# Design review: a minibinder for small nuclear ribonucleoprotein E

The target was small nuclear ribonucleoprotein E from Protostomia.

Target sequence: MAYQGANQKVQKVMVQPINLIFRYLQNRTRVSVWLYENVNTRIEGHIVGFDEYMNLVLADAAEVHVKRGTTKNVGTIMLKGDNITLIQSKEVPVAVPAATASSS

Starting binder sequence: PNYEILAIIPLADGGDWIIVLLRKKGPNYEKRRKILIKMAEKMAKVAEKAEKEIAKAGSEEERLKIYLRARKKMEKIAEKSLEEILKNQ

The two are predicted to dock like this:
Amino acid sequence: MAYQGANQKVQKVMVQPINLIFRYLQNRTRVSVWLYENVNTRIEGHIVGFDEYMNLVLADAAEVHVKRGTTKNVGTIMLKGDNITLIQSKEVPVAVPAATASSS
Amino acid sequence: PNYEILAIIPLADGGDWIIVLLRKKGPNYEKRRKILIKMAEKMAKVAEKAEKEIAKAGSEEERLKIYLRARKKMEKIAEKSLEEILKNQ
Repeated sequence: MAYQGANQKVQKVMVQPINLIFRYLQNRTRVSVWLYENVNTRIEGHIVGFDEYMNLVLADAAEVHVKRGTTKNVGTIMLKGDNITLIQSKEVPVAVPAATASSS
Repeated sequence: PNYEILAIIPLADGGDWIIVLLRKKGPNYEKRRKILIKMAEKMAKVAEKAEKEIAKAGSEEERLKIYLRARKKMEKIAEKSLEEILKNQ
């Protein structure tokens, strides 16, 4: 599903959201997931399953307490899509390329 | 579907992405939506500035530093926005 309408100022991306999540699953990319109901805890893990409701199954998952900087391993868990606010890659890119030369 | 993909914000020239989801059910949907849209706009501006700085950087180390700093800024923006959502329920 492409994002449309409500967020016109954010750059529209040709990548479909489901393909991005699938890429994370295929590459076993460790992700950080932010929750609506608990701003002080993030869940990290790699995606091993998901569905059309954005329910996620994370393996090797950990609860990260942001303010204390502590981490608790929680194994394999399912996160309900209704509680997810943000998904981002936890891994730092291997290289940050110079941006393509832009014409001004 | 009980959610809406509100924004996808690229960083590191497409090597990293932040996906913003909006829960449709629950209280204060319109207020939550406004807060998350504003969050996404702020994050997009941080990402845009970072890409310009990366384009000027003379080394891989400097580009990585700019990227990491931008990422921290976006995380703080998200933290404040989520706290605002919880406070205003």

All structures and binding outcomes were computed by a model rather than measured.

## 1. G15L

G15L, in a binder loop, left the design about as likely to bind as the start, by the model. Gly15 had no stable partner, whereas leucine reached the target's Pro93 and Val96. The added nonpolar contact brought no evident benefit, and the starting design remained the current lead.

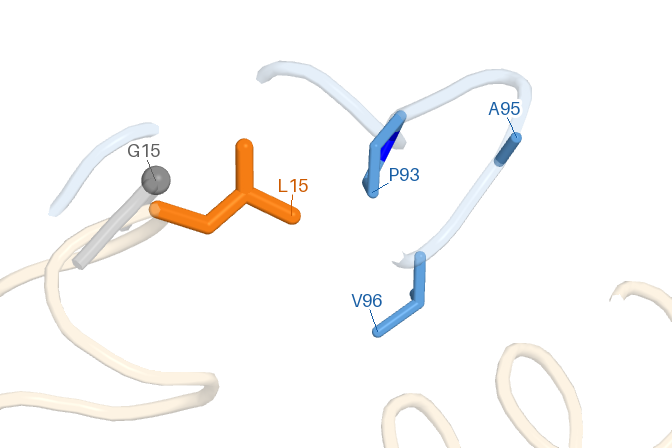
G15L, with the old side chain in gray, the new one in orange and target residues Pro93, Ala95 and Val96 in blue. Only one of the repeated predictions is pictured each time, with dashes for its possible hydrogen bonds; the text follows the consensus of the predictions, so the two can differ.

## 2. L36V

The model saw no real change with L36V, in the binder's first helix, and it was not kept. Leu36 had rested against the target's Tyr36, and the shorter valine lost that contact, which therefore seemed dispensable.

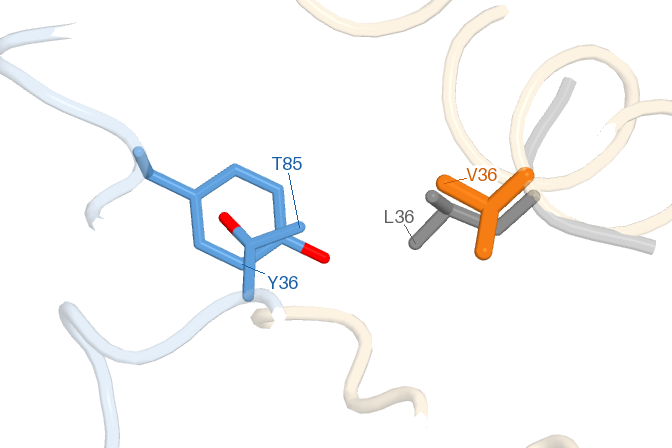
L36V beside target residues Tyr36 and Thr85.

## 3. I19V, L64I and Y67F

Together, I19V, L64I and Y67F made binding more likely in the model, and this mutant became the current lead. In the binder's second strand, Val19 gave up isoleucine's contact with target Leu20 but kept the backbone hydrogen bond to target Ile87.

In the second helix, Ile64 settled against target Val96, which leucine had only grazed. Residue 67, without its hydroxyl, exchanged target Val96 for Val92 while staying on Pro93. The binder's Arg71 and Glu75 also gained hydrogen bonds to the target's Glu91 backbone and Gln88, respectively. A better fit along this nonpolar stretch may have helped, but no single mutation could be credited.

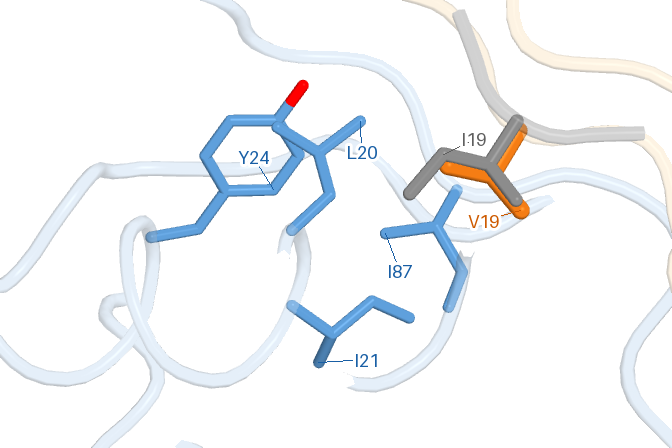
I19V with target residues Leu20, Ile21, Tyr24 and Ile87.

## 4. W17Y

With W17Y in the second strand, the design was predicted to be less likely to bind, and the current lead stood. Trp17 had lain against the target's Tyr24, Val31, Ile87 and Ser89, its backbone hydrogen-bonded to Ser89. Tyrosine met target Val15 and Leu20 instead, and binder Ile18 lost target Gln88. This local rearrangement may have seated the strand less well.

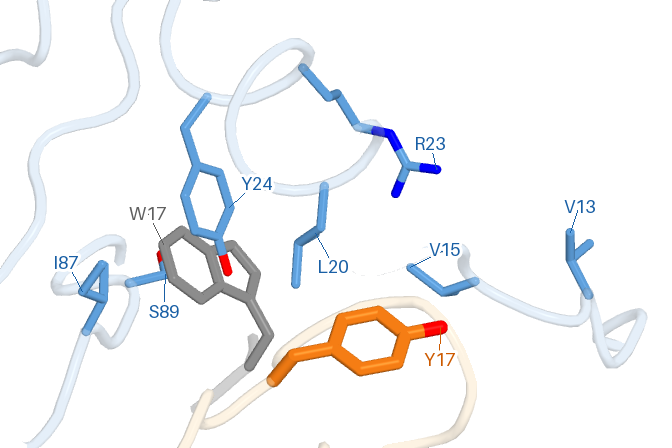
W17Y among target residues including Val15, Leu20, Tyr24, Ile87 and Ser89.

## 5. E60N

E60N, in the second helix, made little difference to the modelled likelihood of binding and was set aside. Glu60 had touched the target's Ala95 and Val96 and hydrogen-bonded to the Val96 backbone. Asparagine preserved that bond and the Ala95 contact, adding a bond to the target's Val94 backbone. A neutral polar group apparently served as well as a charged one.

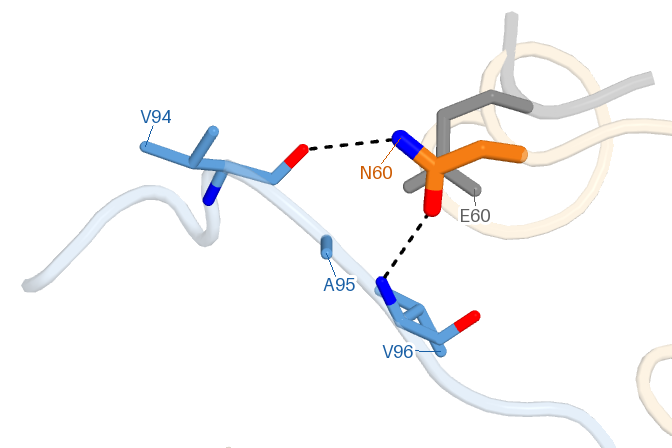
E60N alongside target residues Val94, Ala95 and Val96.

## 6. Y3F, V19I and F67Y

The mutant combining Y3F, V19I and F67Y was less likely to bind, by the model, and was dropped. In the first strand, Phe3 still lay against the target's Tyr53 and Met54 but lacked the hydroxyl for tyrosine's bond to the target's Glu52 backbone.

The other mutations restored starting residues. Ile19 picked up target Ile21, Tyr67 moved from target Val92 back to Val96, and binder Arg71 lost its bond to target Glu91. The cost could have come from the missing hydroxyl, the reversions or both.

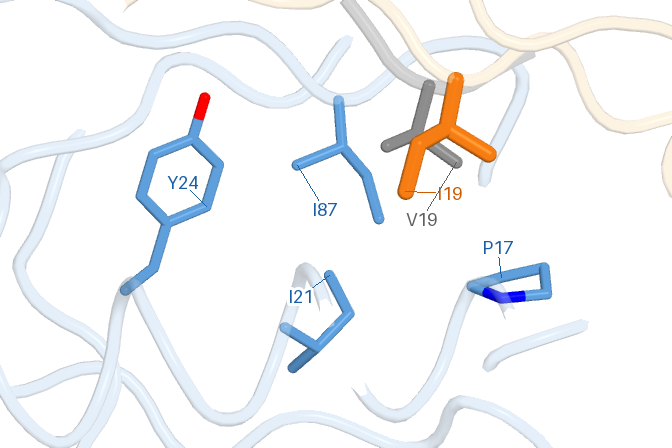
V19I with target residues Pro17, Ile21, Tyr24 and Ile87.

## 7. I9R, E41D and L86H

Predicted binding held steady under I9R, E41D and L86H, and none was carried forward. Binder positions 9 and 41 had no lasting target contact before or after. His86, in the second helix, leaned on target Val39 as leucine had, suggesting some tolerance for a more polar residue, although the binder's placement shifted.

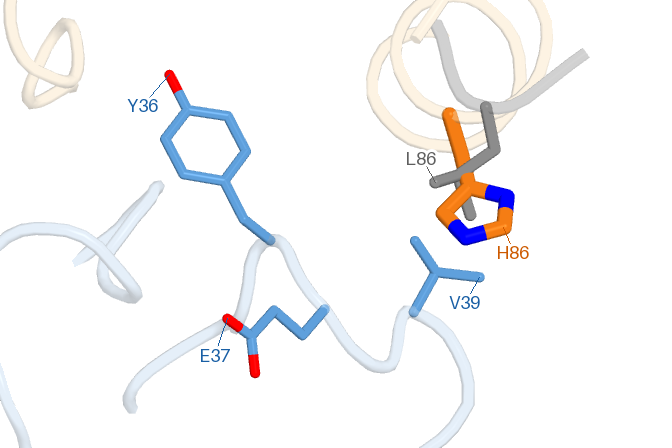
L86H near target residues Tyr36, Glu37 and Val39.

## 8. R33L

The R33L mutant was computed to be about as likely to bind as the current lead, which stayed in place. Neither residue at this first-helix position engaged the target consistently, yet the binder moved. Its Val19 lost the backbone bond to target Ile87, while its Gly14 and Asp16 gained backbone bonds to target Ser89. These changes may have offset each other.

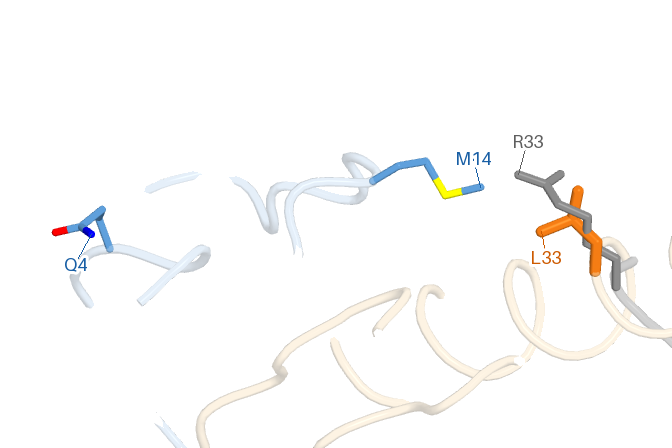
R33L with target residues Gln4 and Met14.

## 9. R32L

R32L, also in the first helix, left the predicted chance of binding essentially unchanged and was not adopted. Arg32 had only brushed target Tyr36, and leucine found no regular partner. A salt bridge between binder Arg23 and target Glu37 disappeared without apparent cost.

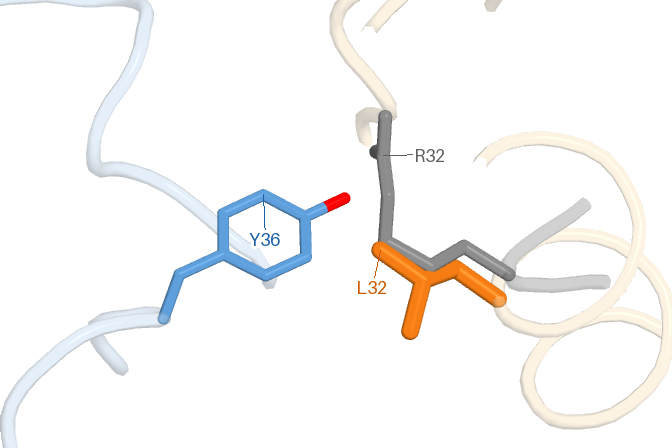
R32L beside target residue Tyr36.

## 10. W17N

By the model, W17N made the design neither more nor less likely to bind, so Trp17 stayed. Asparagine gave up tryptophan's broad packing and its bonds to target Ser89, instead touching target Leu20 and bonding through its backbone to target Tyr24. Loss of the large ring therefore could not alone explain the W17Y result, and the contacts did not clearly show why asparagine fared better than tyrosine.

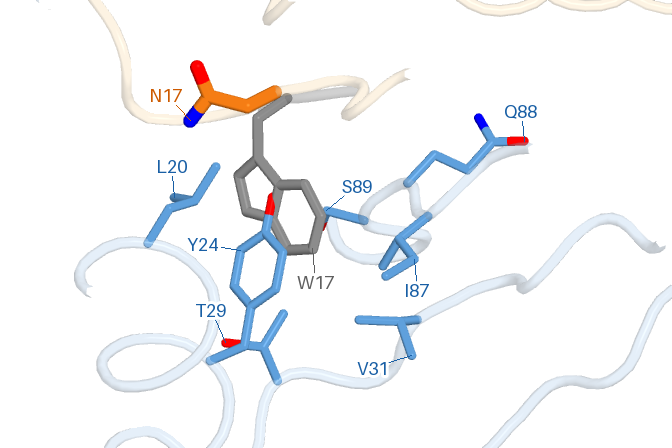
W17N among target residues including Leu20, Tyr24, Val31, Ile87 and Ser89.

## 11. E75H

E75H, in the second helix, lowered the modelled likelihood of binding and was rejected. Histidine kept glutamate's contacts with the target's Trp34 and Gln88, including the hydrogen bond to Gln88, but lost the salt bridges to the target's Arg42 and Lys90. The probable cause was the missing negative charge, which a mostly neutral histidine could not supply between these basic residues.

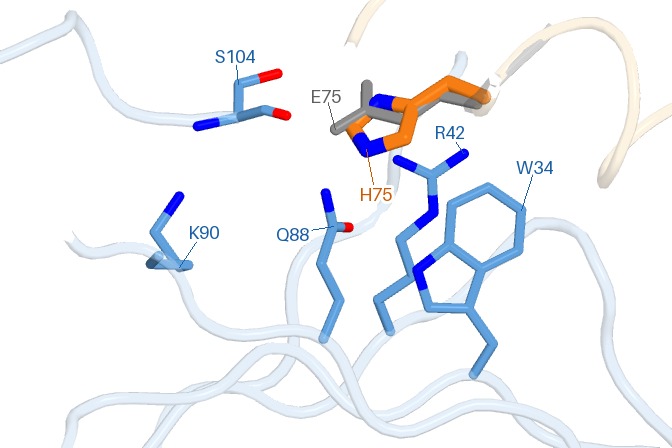
E75H with target residues including Trp34, Arg42, Gln88 and Lys90.

## 12. E60L

Binding became less likely with E60L, according to the model, and Glu60 was retained. Leucine still touched target Ala95 but lost both the packing and the hydrogen bond with target Val96. Since asparagine had been tolerated, the position seemed in this arrangement to need a side chain able to bond to the target's backbone.

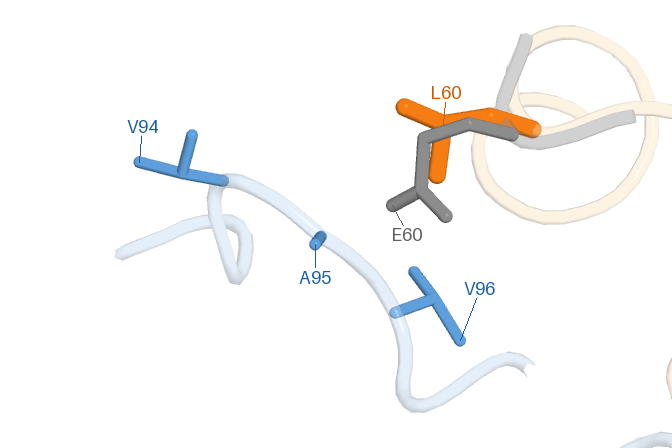
E60L alongside target residues Val94, Ala95 and Val96.

## 13. E79W

The model judged the E79W mutant less likely to bind, and the current lead was unchanged. Glu79, a helical turn from Glu75, had rested on target Trp34 and formed a salt bridge with target Arg42. Tryptophan lost both and lay against the target's Val39, Asn40, Val66 and Lys67. The new surface apparently did not make up for leaving Trp34 and Arg42.

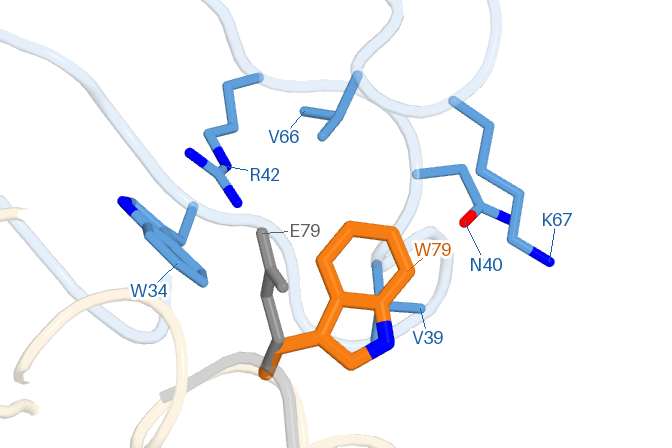
E79W with target residues Trp34, Val39, Asn40, Arg42, Val66 and Lys67.

## 14. V20L

V20L, in the second strand, raised the predicted likelihood of binding and was taken into the current lead. Val20 had touched target Leu86. As the binder shifted, its Leu20 nestled among the target's Met54, Ile84, Thr85 and Ile87 and paired with the Thr85 backbone, the role binder Leu21 had played at the start.

Binder Val19 lost its backbone bond to target Ile87, while binder Gly14 and Asp16 bonded to target Ser89. R33L had produced those same changes without benefit, so the gain plausibly came from the longer side chain filling a largely hydrophobic site in the new strand alignment.

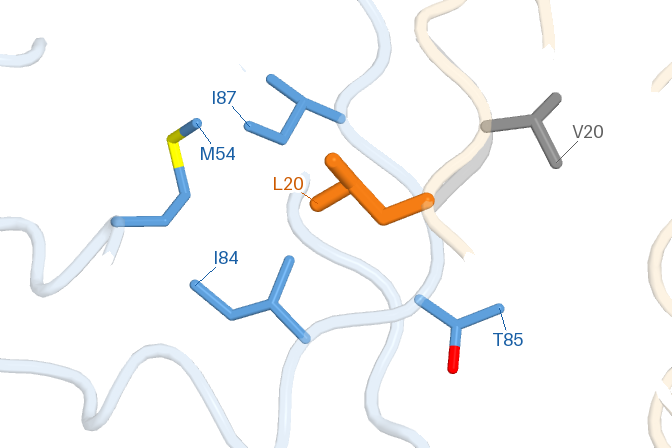
V20L, with the old binder laid onto the new pose, and target residues Met54, Ile84, Thr85 and Ile87.

## 15. K45R, L68E and A78Y

K45R, L68E and A78Y together left the design far less likely to bind in the model, and all were discarded. Binder position 45 stayed out of regular contact, and Glu68 lost leucine's faint touch on target Val92. Where Ala78 had met only target Trp34, tyrosine also reached the target's Val39, Thr85 and Leu35 backbone.

The binder moved, losing Gly14's bond to target Ser89 and its own Leu20's packing against target Thr85. The bulky ring may have displaced it, though this mutant could not separate that effect from those of the other mutations.

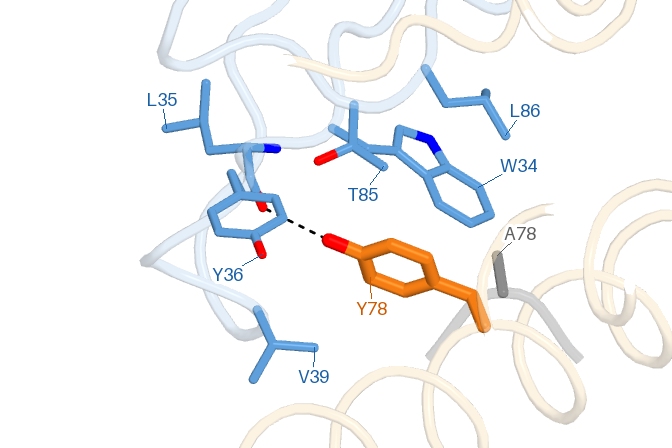
A78Y among target residues Trp34, Leu35, Tyr36, Val39, Thr85 and Leu86.

## 16. L22P

With L22P, at the end of the second strand, the model found binding more likely, and the mutant became the current lead. Proline kept leucine's contact with target Asp82 but not with Tyr36, while binder Lys25 gained a hydrogen bond to target Asn83. By restricting the backbone, the proline ring may have positioned the following loop for that bond.

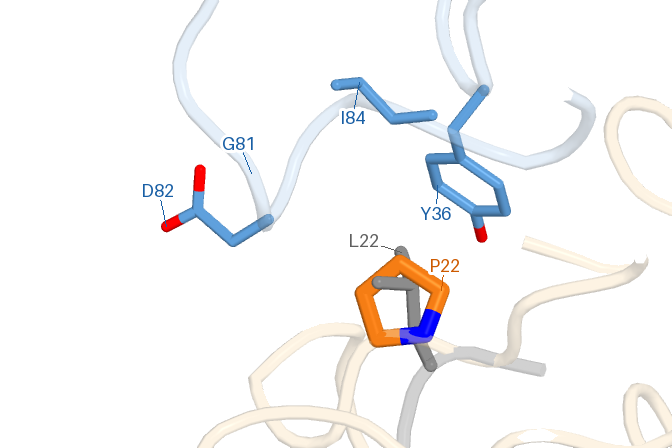
L22P near target residues Tyr36, Gly81, Asp82 and Ile84.

## 17. G15S, E60N and F67Y

The combination of G15S, E60N and F67Y made binding far less likely, by the model, and was not kept. Ser15, like glycine, only skimmed target Ser89. Asn60 added bonds to the target's Val94 and Val96 backbone, and Tyr67 again traded target Val92 for Val96.

Meanwhile, binder Gly14 and Asp16 lost their bonds to target Ser89, and binder Tyr3 its bond to target Glu52. The loop may have needed glycine's flexibility in the new alignment, although it had accepted leucine in the starting design. No one mutation could be blamed.

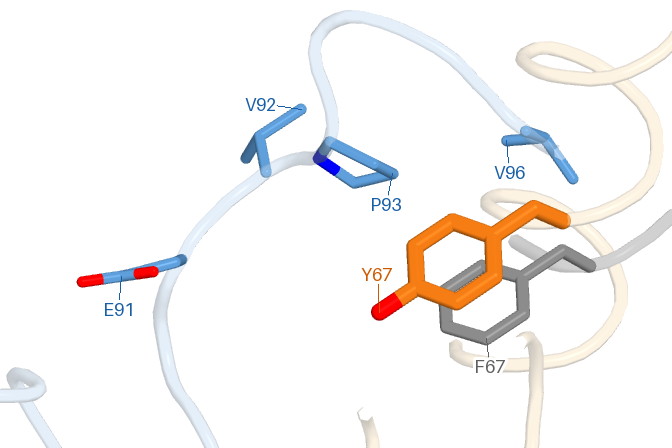
F67Y with target residues Glu91, Val92, Pro93 and Val96.

## 18. W17Y

W17Y, now made on the realigned strand, sharply reduced the computed likelihood of binding, and Trp17 was kept. Tryptophan had by then come to lie against the target's Trp34, Leu86 and Gln88. Tyrosine held the latter two and hydrogen-bonded to Gln88, but lost Trp34. Binder Lys25 also lost its bond to target Asn83, and binder Glu75 its salt bridge to target Lys90. The larger ring may have steadied the wider interface in this arrangement.

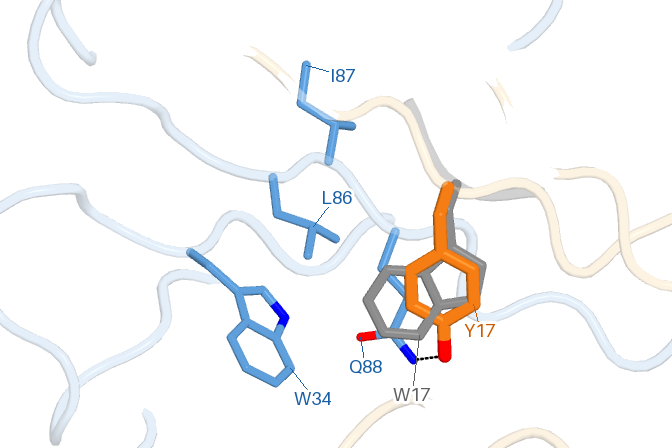
W17Y with target residues Trp34, Leu86, Ile87 and Gln88.

## The final design and what the target wants

Mutant 16 was the best design overall, and by the model it was far more likely to bind than the start. It carried I19V, V20L, L22P, L64I and Y67F.

Final binder sequence: PNYEILAIIPLADGGDWIVLLPRKKGPNYEKRRKILIKMAEKMAKVAEKAEKEIAKAGSEEERIKIFLRARKKMEKIAEKSLEEILKNQ

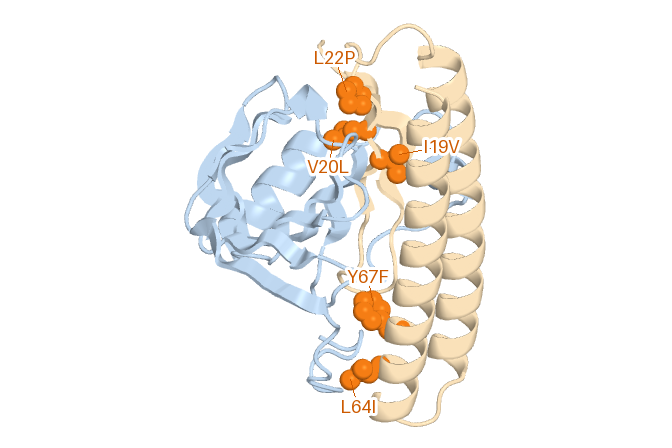
The whole final complex, with the target in pale blue, the binder in pale orange and side chains that differ from the start as orange spheres.

The predictions favored a binder strand paired with the target's backbone. In the confidently modelled final interface, binder Asp16, Ile18 and Leu20 bonded to target Ser89, Ile87 and Thr85, respectively. The preferred side chains were tryptophan at 17 against target Trp34, leucine at 20 in the site around target Met54, and proline at 22 beside target Asp82. Binder Tyr3 added aromatic packing and a bond to target Glu52, though it was never varied alone.

On the second helix, the model favored glutamates at 75 and 79 facing target Arg42, with Glu75 also reaching Lys90. The binder's small Ala78 and nonpolar Leu82 covered target Trp34, and its Phe67 lay on target Val92 and Pro93.

The predictions argued against tyrosine at binder position 17, against giving up either of those glutamates and, at least before the strand realigned, against leucine at 60. Tyrosine at 67 or 78 and serine at 15 were suspect only from combined mutants. Overall, the model favored preserving strand pairing and complementary charges over adding contacts with bulkier side chains.